# Mutating a minibinder against a YCII-related protein

The target is a YCII-related domain-containing protein from Bacteroidota, or possibly one domain of it: MKKIMTLSILLLSFLTINTFAQETKKLTDGEMKTYYLVLLKKGNNRSQDSVTAMQIQTGHMAHINKMAADGKLNIAGPCLDDSDLRGIFILNVTSLEEAKALTEADPAVKAGRLIMEVHPWMSQKGASLK

The starting binder has 72 residues: PTNQEKFDLIWAVQDGPMDLGYMKLISKYLKKIGMTVDQAFDLIKEYATESLYQKFKKALLKYLEKARKENQ

The predicted pose of the binder on its target:
């Protein structure tokens, strides 16, 4: 009786786990990895004239494209409300120091149009937007 | 226009100044990529909050009216 009950409990646990896993697959099954979440916030110097503001924005977009081409940027997107949070990056780099260096190299940060907050952020490799 | 050109427009609009000089540069970019003003409004309206859309619409229309008067 104890052996049969023990086997039945293990079998029920196995079935429950399998059923739950089948019903809740909403994330990737990929290996866990640290990425770097960057919050792009309005900076303290937004008084540039129109030509300078456009040059800074162009350089900002070029910096984004270069990080993507170098394999260091997984996601970038603007926030499309009118709040102080202007966008996010998800950086694929090996350290907080590297992530901070990339953000400080951005022309929008150098000009003070943006401030970038960098946060270590955990996800699974292969996670994607649908 | 390409999806990249649309994305670049959204980036340039969402955090750029809403002044006449910047809208002049936006208007030049629209011509470069072959996008009409109405197409630009539709694009921003599709993705942005109403508040951001209305700020952009007001700013670009103000520039276009100024440019129309200067060409008469």
């Amino acid at each position: 009786m104890k052996k049969i009950m023990t086997l039945s409990i293990l079998l029920l646990s196995f079935l429950t786990i399998n059923t739950f896993a089948q019903e809740t697959k909403k994330l990737t099954d990929g290996e866990m990895k640290t990425y770097y979440l960057v919050l792009l916030k309005k900076g303290n110097n937004r008084s540039q004239d129109s030509v300078t503001a456009m040059q800074i924005q162009t350089g900002h977009m070029a910096h984004i494209n270069k990080m993507a081409a170098d394999g260091k940027l997984n996601i970038a997107g603007p926030c499309l409300d009118d709040s102080d949070l202007r966008g996010i990056f998800i950086l694929n780099v090996t350290s907080l120091e590297e992530a901070k260096a990339l953000t400080e190299a951005d022309p929008a940060v150098k000009a003070g149009r943006l401030i970038m907050e960098v946060h270590p952020w955990m996800s699974q490799k292969g996670a994607s937007l649908k | 226009p390409t999806n990249q050109e649309k994305f670049d427009l959204i980036w340039a609009v969402q955090d750029g100044p809403m002044d006449l000089g910047y809208m002049k540069l936006i208007s030049k970019y629209l011509k470069k990529i072959g996008m009409t003003v109405d197409q630009a409004f539709d694009l921003i309206k599709e993705y942005a909050t109403e508040s951001l859309y209305q700020k952009f619409k007001k700013a670009l229309l103000k520039y276009l009216e100024k440019a129309r008067k200067e060409n008469q």

The site has three parts. In the middle, the binder's Trp11 lies against strand and helix residues of the target, including Met61, Ile64, Gly77 and Pro78. On one flank, binder helix 2 meets the target's Ser50 and Met54, while binder Asp15 reaches toward the target's Arg46, Arg86 and Arg113. On the other, a binder loop and helix 4 follow the target loop from Leu80 to Asp82.

All structures and binding changes here are computational predictions, not experimental observations. Each step mutates the reference, meaning the best design so far, and is compared with it.

## Step 1: T49R

T49R scores far below the reference. The binder's Thr49 makes a backbone-to-backbone hydrogen bond with target Leu80 and rests against Asp81. Arginine touches both but loses the bond, and binder Ile10, Gln14 and Leu52 all leave Leu80, suggesting a disturbance across this flank.

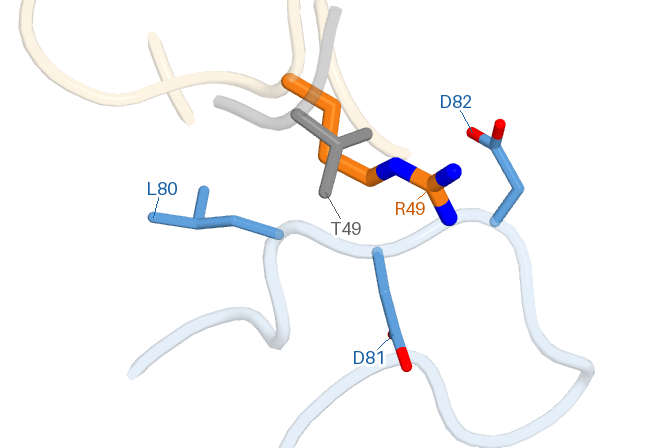
T49R, with the old side chain gray, the new one orange, and target Leu80, Asp81 and Asp82 blue. Dashes in these pictures mark polar contacts in a single prediction; the description keeps to bonds found in a majority of the models.

## Step 2: Y22F

Y22F is predicted to be neutral. Phenylalanine keeps the packing against target Ser50, Ala53 and Met54, and the hydrogen bond to Ser50 survives because it uses the binder's backbone. The hydroxyl looks dispensable, though tyrosine stays.

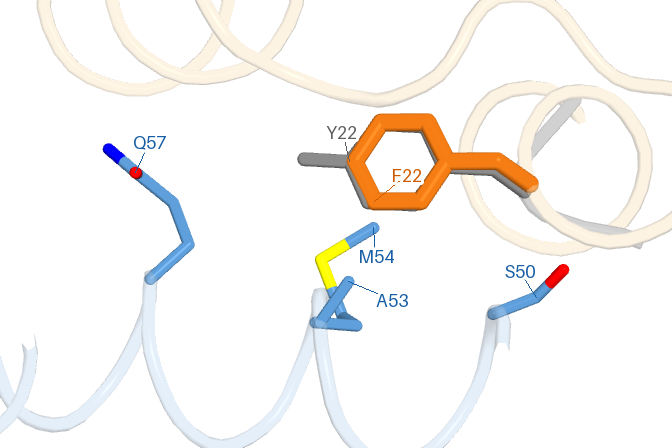
Y22F beside target Ser50, Ala53, Met54 and Gln57.

## Step 3: T49K

T49K is computed to be unfavorable. Lysine preserves the backbone bond to target Leu80 and adds a salt bridge to Asp82, yet binder Ile10, Gln14 and Leu52 again lose Leu80. That packing probably matters more than the new charge pair.

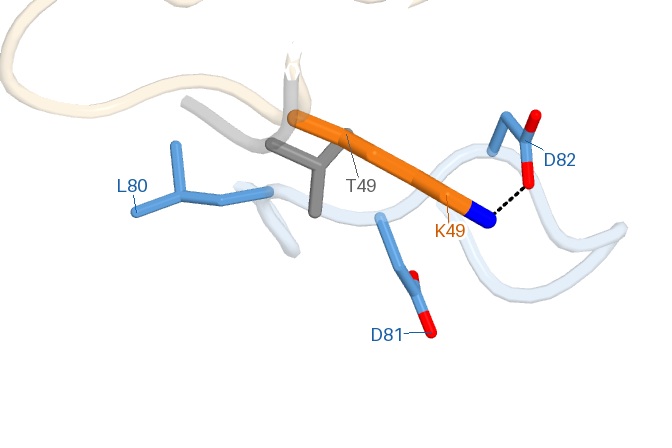
T49K beside target Leu80, Asp81 and Asp82.

## Step 4: Y29E

Y29E scores above the reference and is carried forward. Neither residue at this helix 2 position holds a steady contact with the target, so the contacts do not explain the gain.

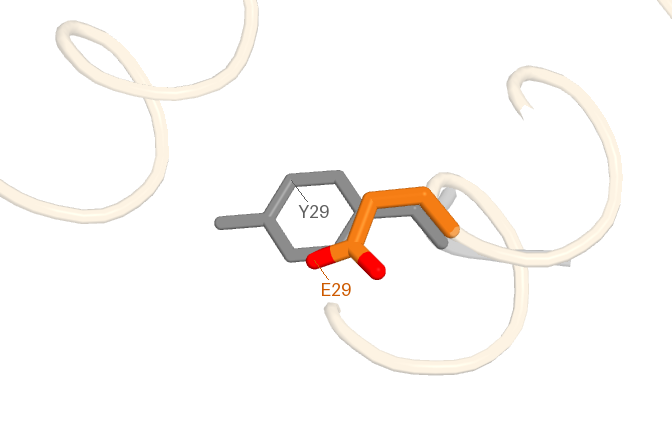
Y29E, with no target residue near enough to draw.

## Step 5: L52F

L52F is predicted to be beneficial and joins the reference. This helix 4 residue lies against target Leu80 before and after, and the larger ring may cover it better. Elsewhere, binder Asp15 gains contact with target Gln57 and trades its Arg86 salt bridge for one with Arg113.

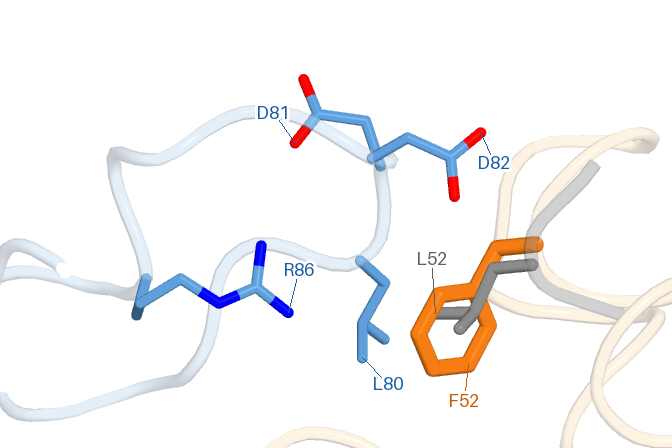
L52F with target Leu80, Asp81, Asp82 and Arg86.

## Step 6: I10W/Y22V

By the score, I10W/Y22V is far inferior. In the reference, binder Ile10 touches target Leu80, and binder Tyr22 covers target Ser50 and Met54. The mutant cannot be placed reliably on the target. Crowding from tryptophan and lost coverage from valine are both plausible, but neither is isolated.

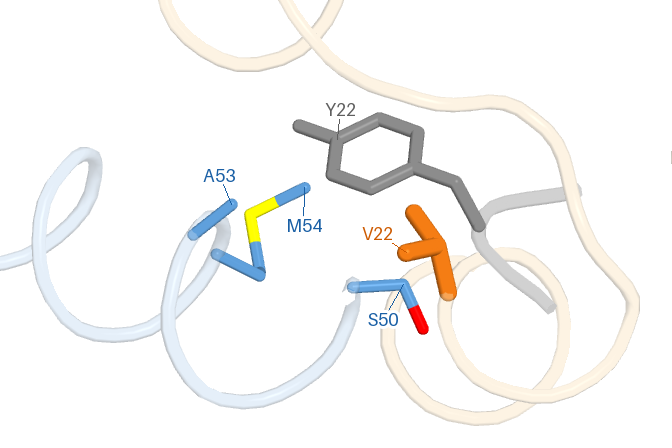
Y22V with target Ser50, Ala53 and Met54.

## Step 7: P17E/D19N

P17E/D19N is computed to be favorable, and both loop mutations are kept. Binder Pro17 has no lasting contact, whereas Glu17 forms salt bridges with target Arg46 and Arg113. Binder Asp19 only grazes target Ser50, whereas Asn19 hydrogen-bonds to it. An acid suits the paired arginines, although either mutation could supply the gain.

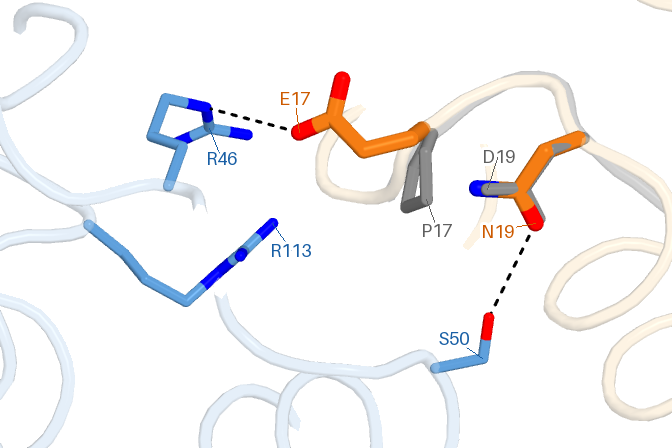
P17E/D19N near target Arg46, Ser50 and Arg113.

## Step 8: S51N

S51N scores about level with the reference and is not adopted. Serine and asparagine both hydrogen-bond from helix 4 to target Asp82, so either small polar group seems adequate.

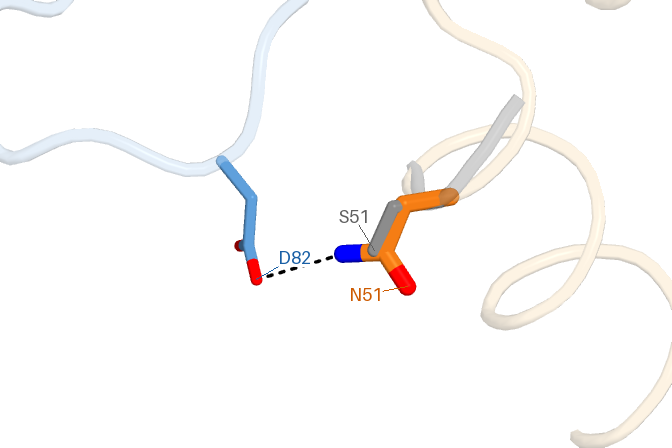
S51N beside target Asp82.

## Step 9: E17D

The prediction for E17D is neutral, and Glu17 stays. The shorter acid still pairs with target Arg46 and Arg113. Binder Gly16 gains a backbone hydrogen bond to Arg46 while binder Asp15 loses its salt bridge there, changes that may offset each other.

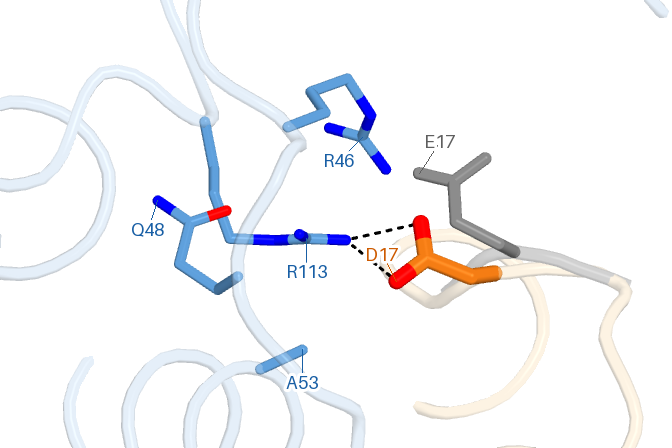
E17D with target Arg46, Gln48, Ala53 and Arg113.

## Step 10: A12H/L25Y

A12H/L25Y is predicted to be strongly deleterious. Histidine settles against target Met54 and Gln57, which alanine only brushes. Tyrosine keeps leucine's contacts with target Val51 and Met54 but loses Ser50, and binder Tyr22 also stops packing there. The added bulk at either position may shift the binder against this target helix.

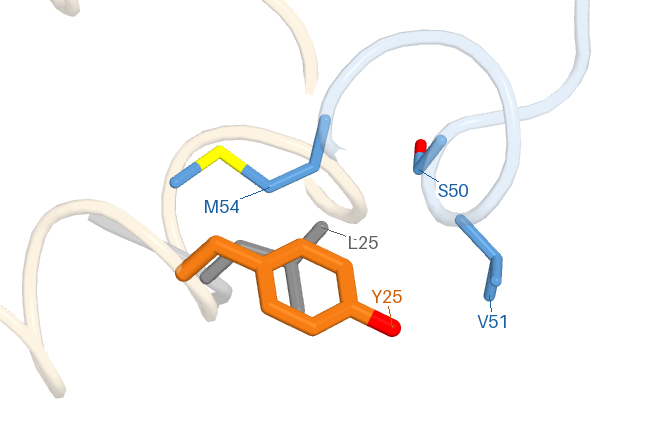
L25Y against target Ser50, Val51 and Met54.

## Step 11: E17N/F52N

E17N/F52N falls far below the reference in score. Uncharged Asn17 on the binder gives up the salt bridges to target Arg46 and Arg113. Binder Asn52 replaces aromatic packing on target Leu80 with a hydrogen bond to its backbone, and binder Ile10 loses that leucine too. Either flank could account for the drop.

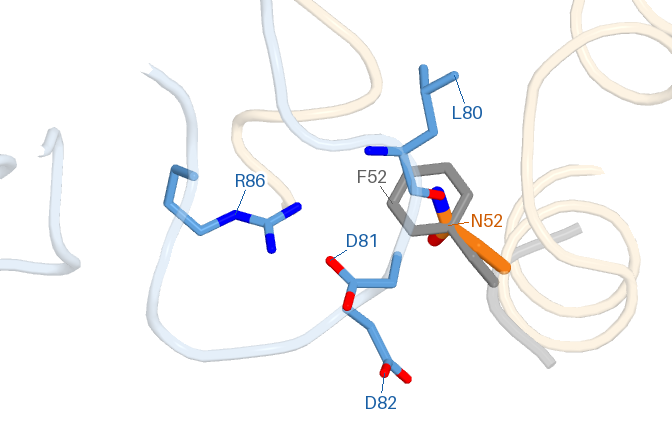
F52N with target Leu80, Asp81, Asp82 and Arg86.

## Step 12: D8M/T49W

D8M/T49W is computed to be highly unfavorable. Methionine makes fuller contact with target Met61 than aspartate does, and tryptophan retains threonine's contacts with target Leu80 and Asp81. However, binder Phe7 loses Met61, and binder Asp15 loses its salt bridges to target Arg46 and Arg113. The cost may be indirect and cannot be assigned to one mutation.

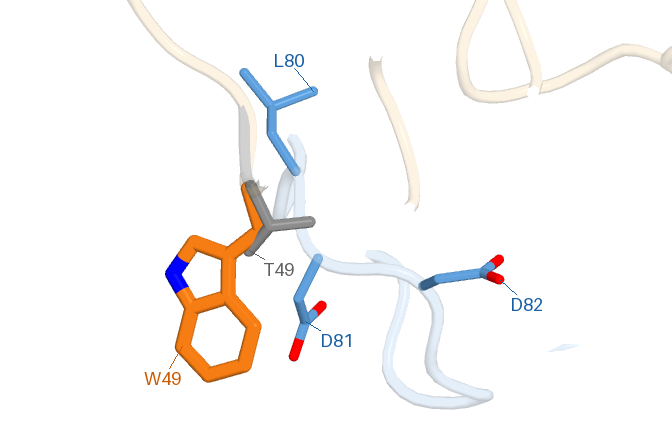
T49W beside target Leu80, Asp81 and Asp82.

## Step 13: D15P

D15P is far inferior by the score. Proline keeps the backbone hydrogen bond to target Arg46 and the contact with Gln57, but loses the hydrogen bond to Arg113 and the salt bridges to both arginines. The missing charge is a likely cause, and proline may also strain helix 1.

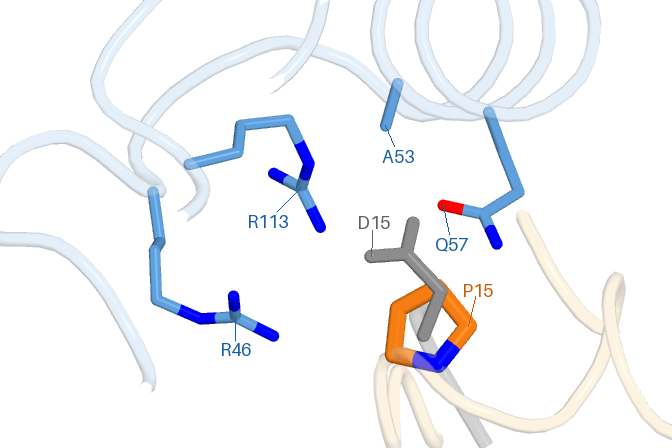
D15P among target Arg46, Ala53, Gln57 and Arg113.

## Step 14: L25V

L25V leaves the score essentially unchanged and is not kept. Valine still reaches target Ser50, Val51 and Met54, so leucine's length seems unnecessary. Binder Glu17 loses its salt bridge to target Arg113, and binder Asn19 its hydrogen bond to Ser50, without evident net cost.

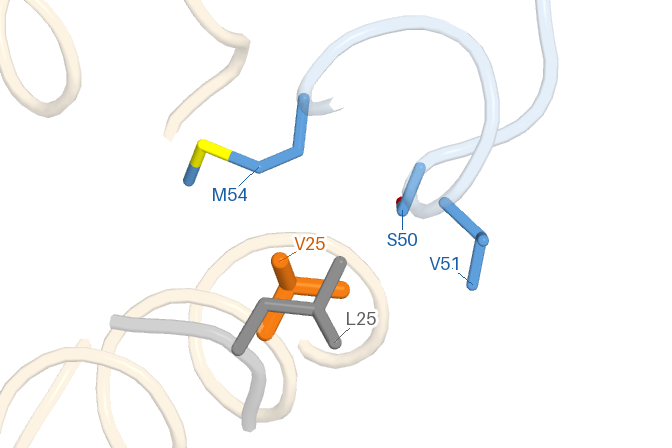
L25V against target Ser50, Val51 and Met54.

## Step 15: D15E/L25E

D15E/L25E is superior by the score and becomes the reference. Binder Glu15 keeps aspartate's interactions with target Arg46, Arg113 and Gln57 and also reaches Leu114. Binder Glu25 retains leucine's contacts. Binder Ala12 and Glu29 now touch target Met54, and binder Tyr22 meets target Ala53, though the bond from binder Asn19 to target Ser50 disappears. The longer acid at position 15 may fit better, but neither mutation is tested alone.

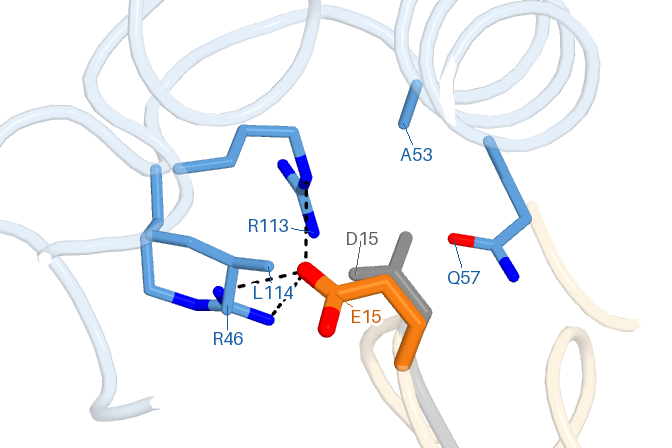
D15E among target Arg46, Gln57, Arg113 and Leu114.

## Step 16: Q14R/G21E

Q14R/G21E is predicted to be deleterious. Arginine keeps glutamine's packing on target Pro78, Leu80 and Arg86 and finds new backbone partners in target Asp81, Ser83 and Leu85. Glutamate hydrogen-bonds to target Ser50, which glycine scarcely reaches. But binder Arg14 brings a positive charge close to Arg86, and binder Glu15 loses its salt bridges, which together may outweigh the additions.

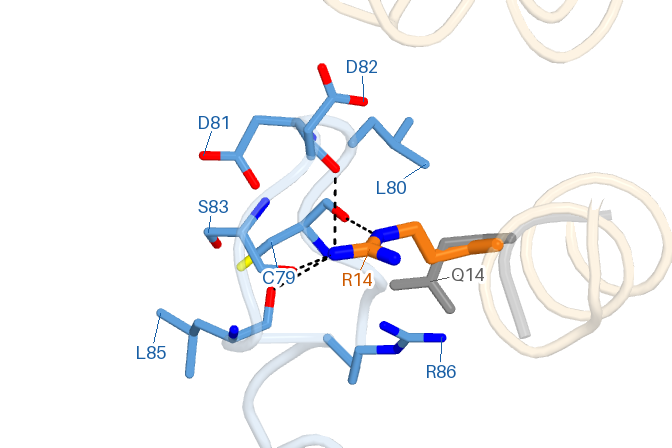
Q14R with target Leu80, Asp81, Ser83, Leu85 and Arg86.

## Step 17: K55S/K66E

K55S/K66E is computed to be neutral, so the reference stands. Serine removes the salt bridge from binder Lys55 to target Asp82, while binder position 66 has no steady target contact in either form. The bridge seems to contribute little, unless K66E compensates.

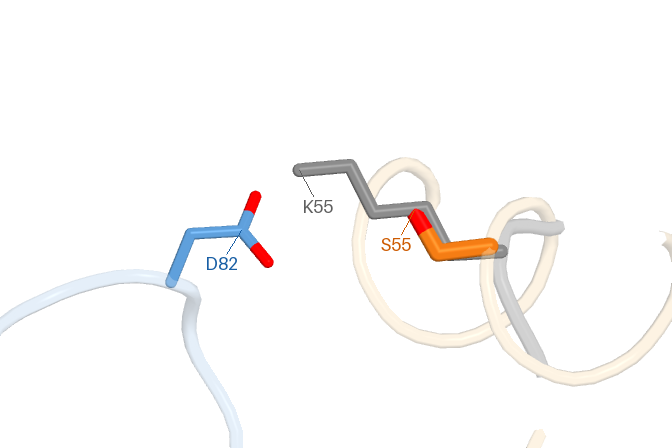
K55S near target Asp82.

## The final design: D15E/P17E/D19N/L25E/Y29E/L52F

The best design comes from step 15. It scores far above the start, and its interface is predicted with confidence.

Its sequence is: PTNQEKFDLIWAVQEGEMNLGYMKEISKELKKIGMTVDQAFDLIKEYATESFYQKFKKALLKYLEKARKENQ

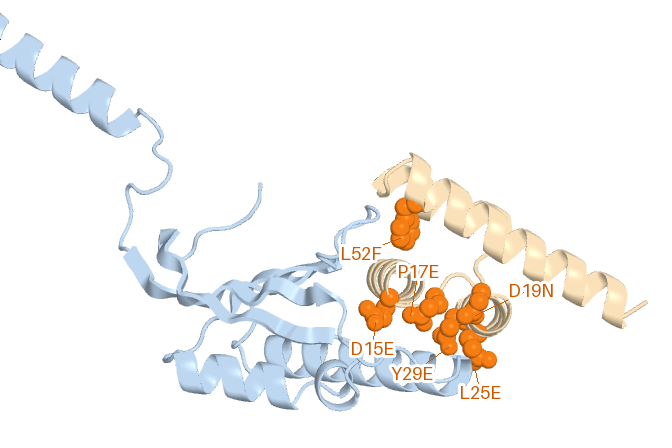
The final complex, with the target pale blue, the binder pale orange and the mutated side chains as orange spheres.

## What this target wants

The predictions favor a hydrophobic center with acids beside it. Binder Phe7 and Trp11 cover target Met61, Gly77 and Pro78, although no mutation tests them. Target Leu80 is best surrounded by binder Ile10, Gln14 and an aromatic Phe52, with Thr49 pairing to its backbone.

Facing target Arg46 and Arg113, the favored designs carry acids at binder positions 15 and 17, with either length serving at 17. Along the target helix bearing Ser50 and Met54, binder position 22 accepts tyrosine or phenylalanine, and position 25 accepts leucine, valine or, alongside Glu15, glutamate. Glutamate is also preferred to tyrosine at binder position 29. Contacts with target Asp82 appear more forgiving.

The predictions argue against long basic residues at binder position 49 and proline at 15. Less certainly, since these mutations come in pairs, they discourage extra bulk at 10, 12, 25 or 49, valine at 22, asparagine at 17 or 52, and arginine at 14. New contacts generally fail to help when they come at the expense of packing around target Leu80 or the salt bridges to target Arg46 and Arg113.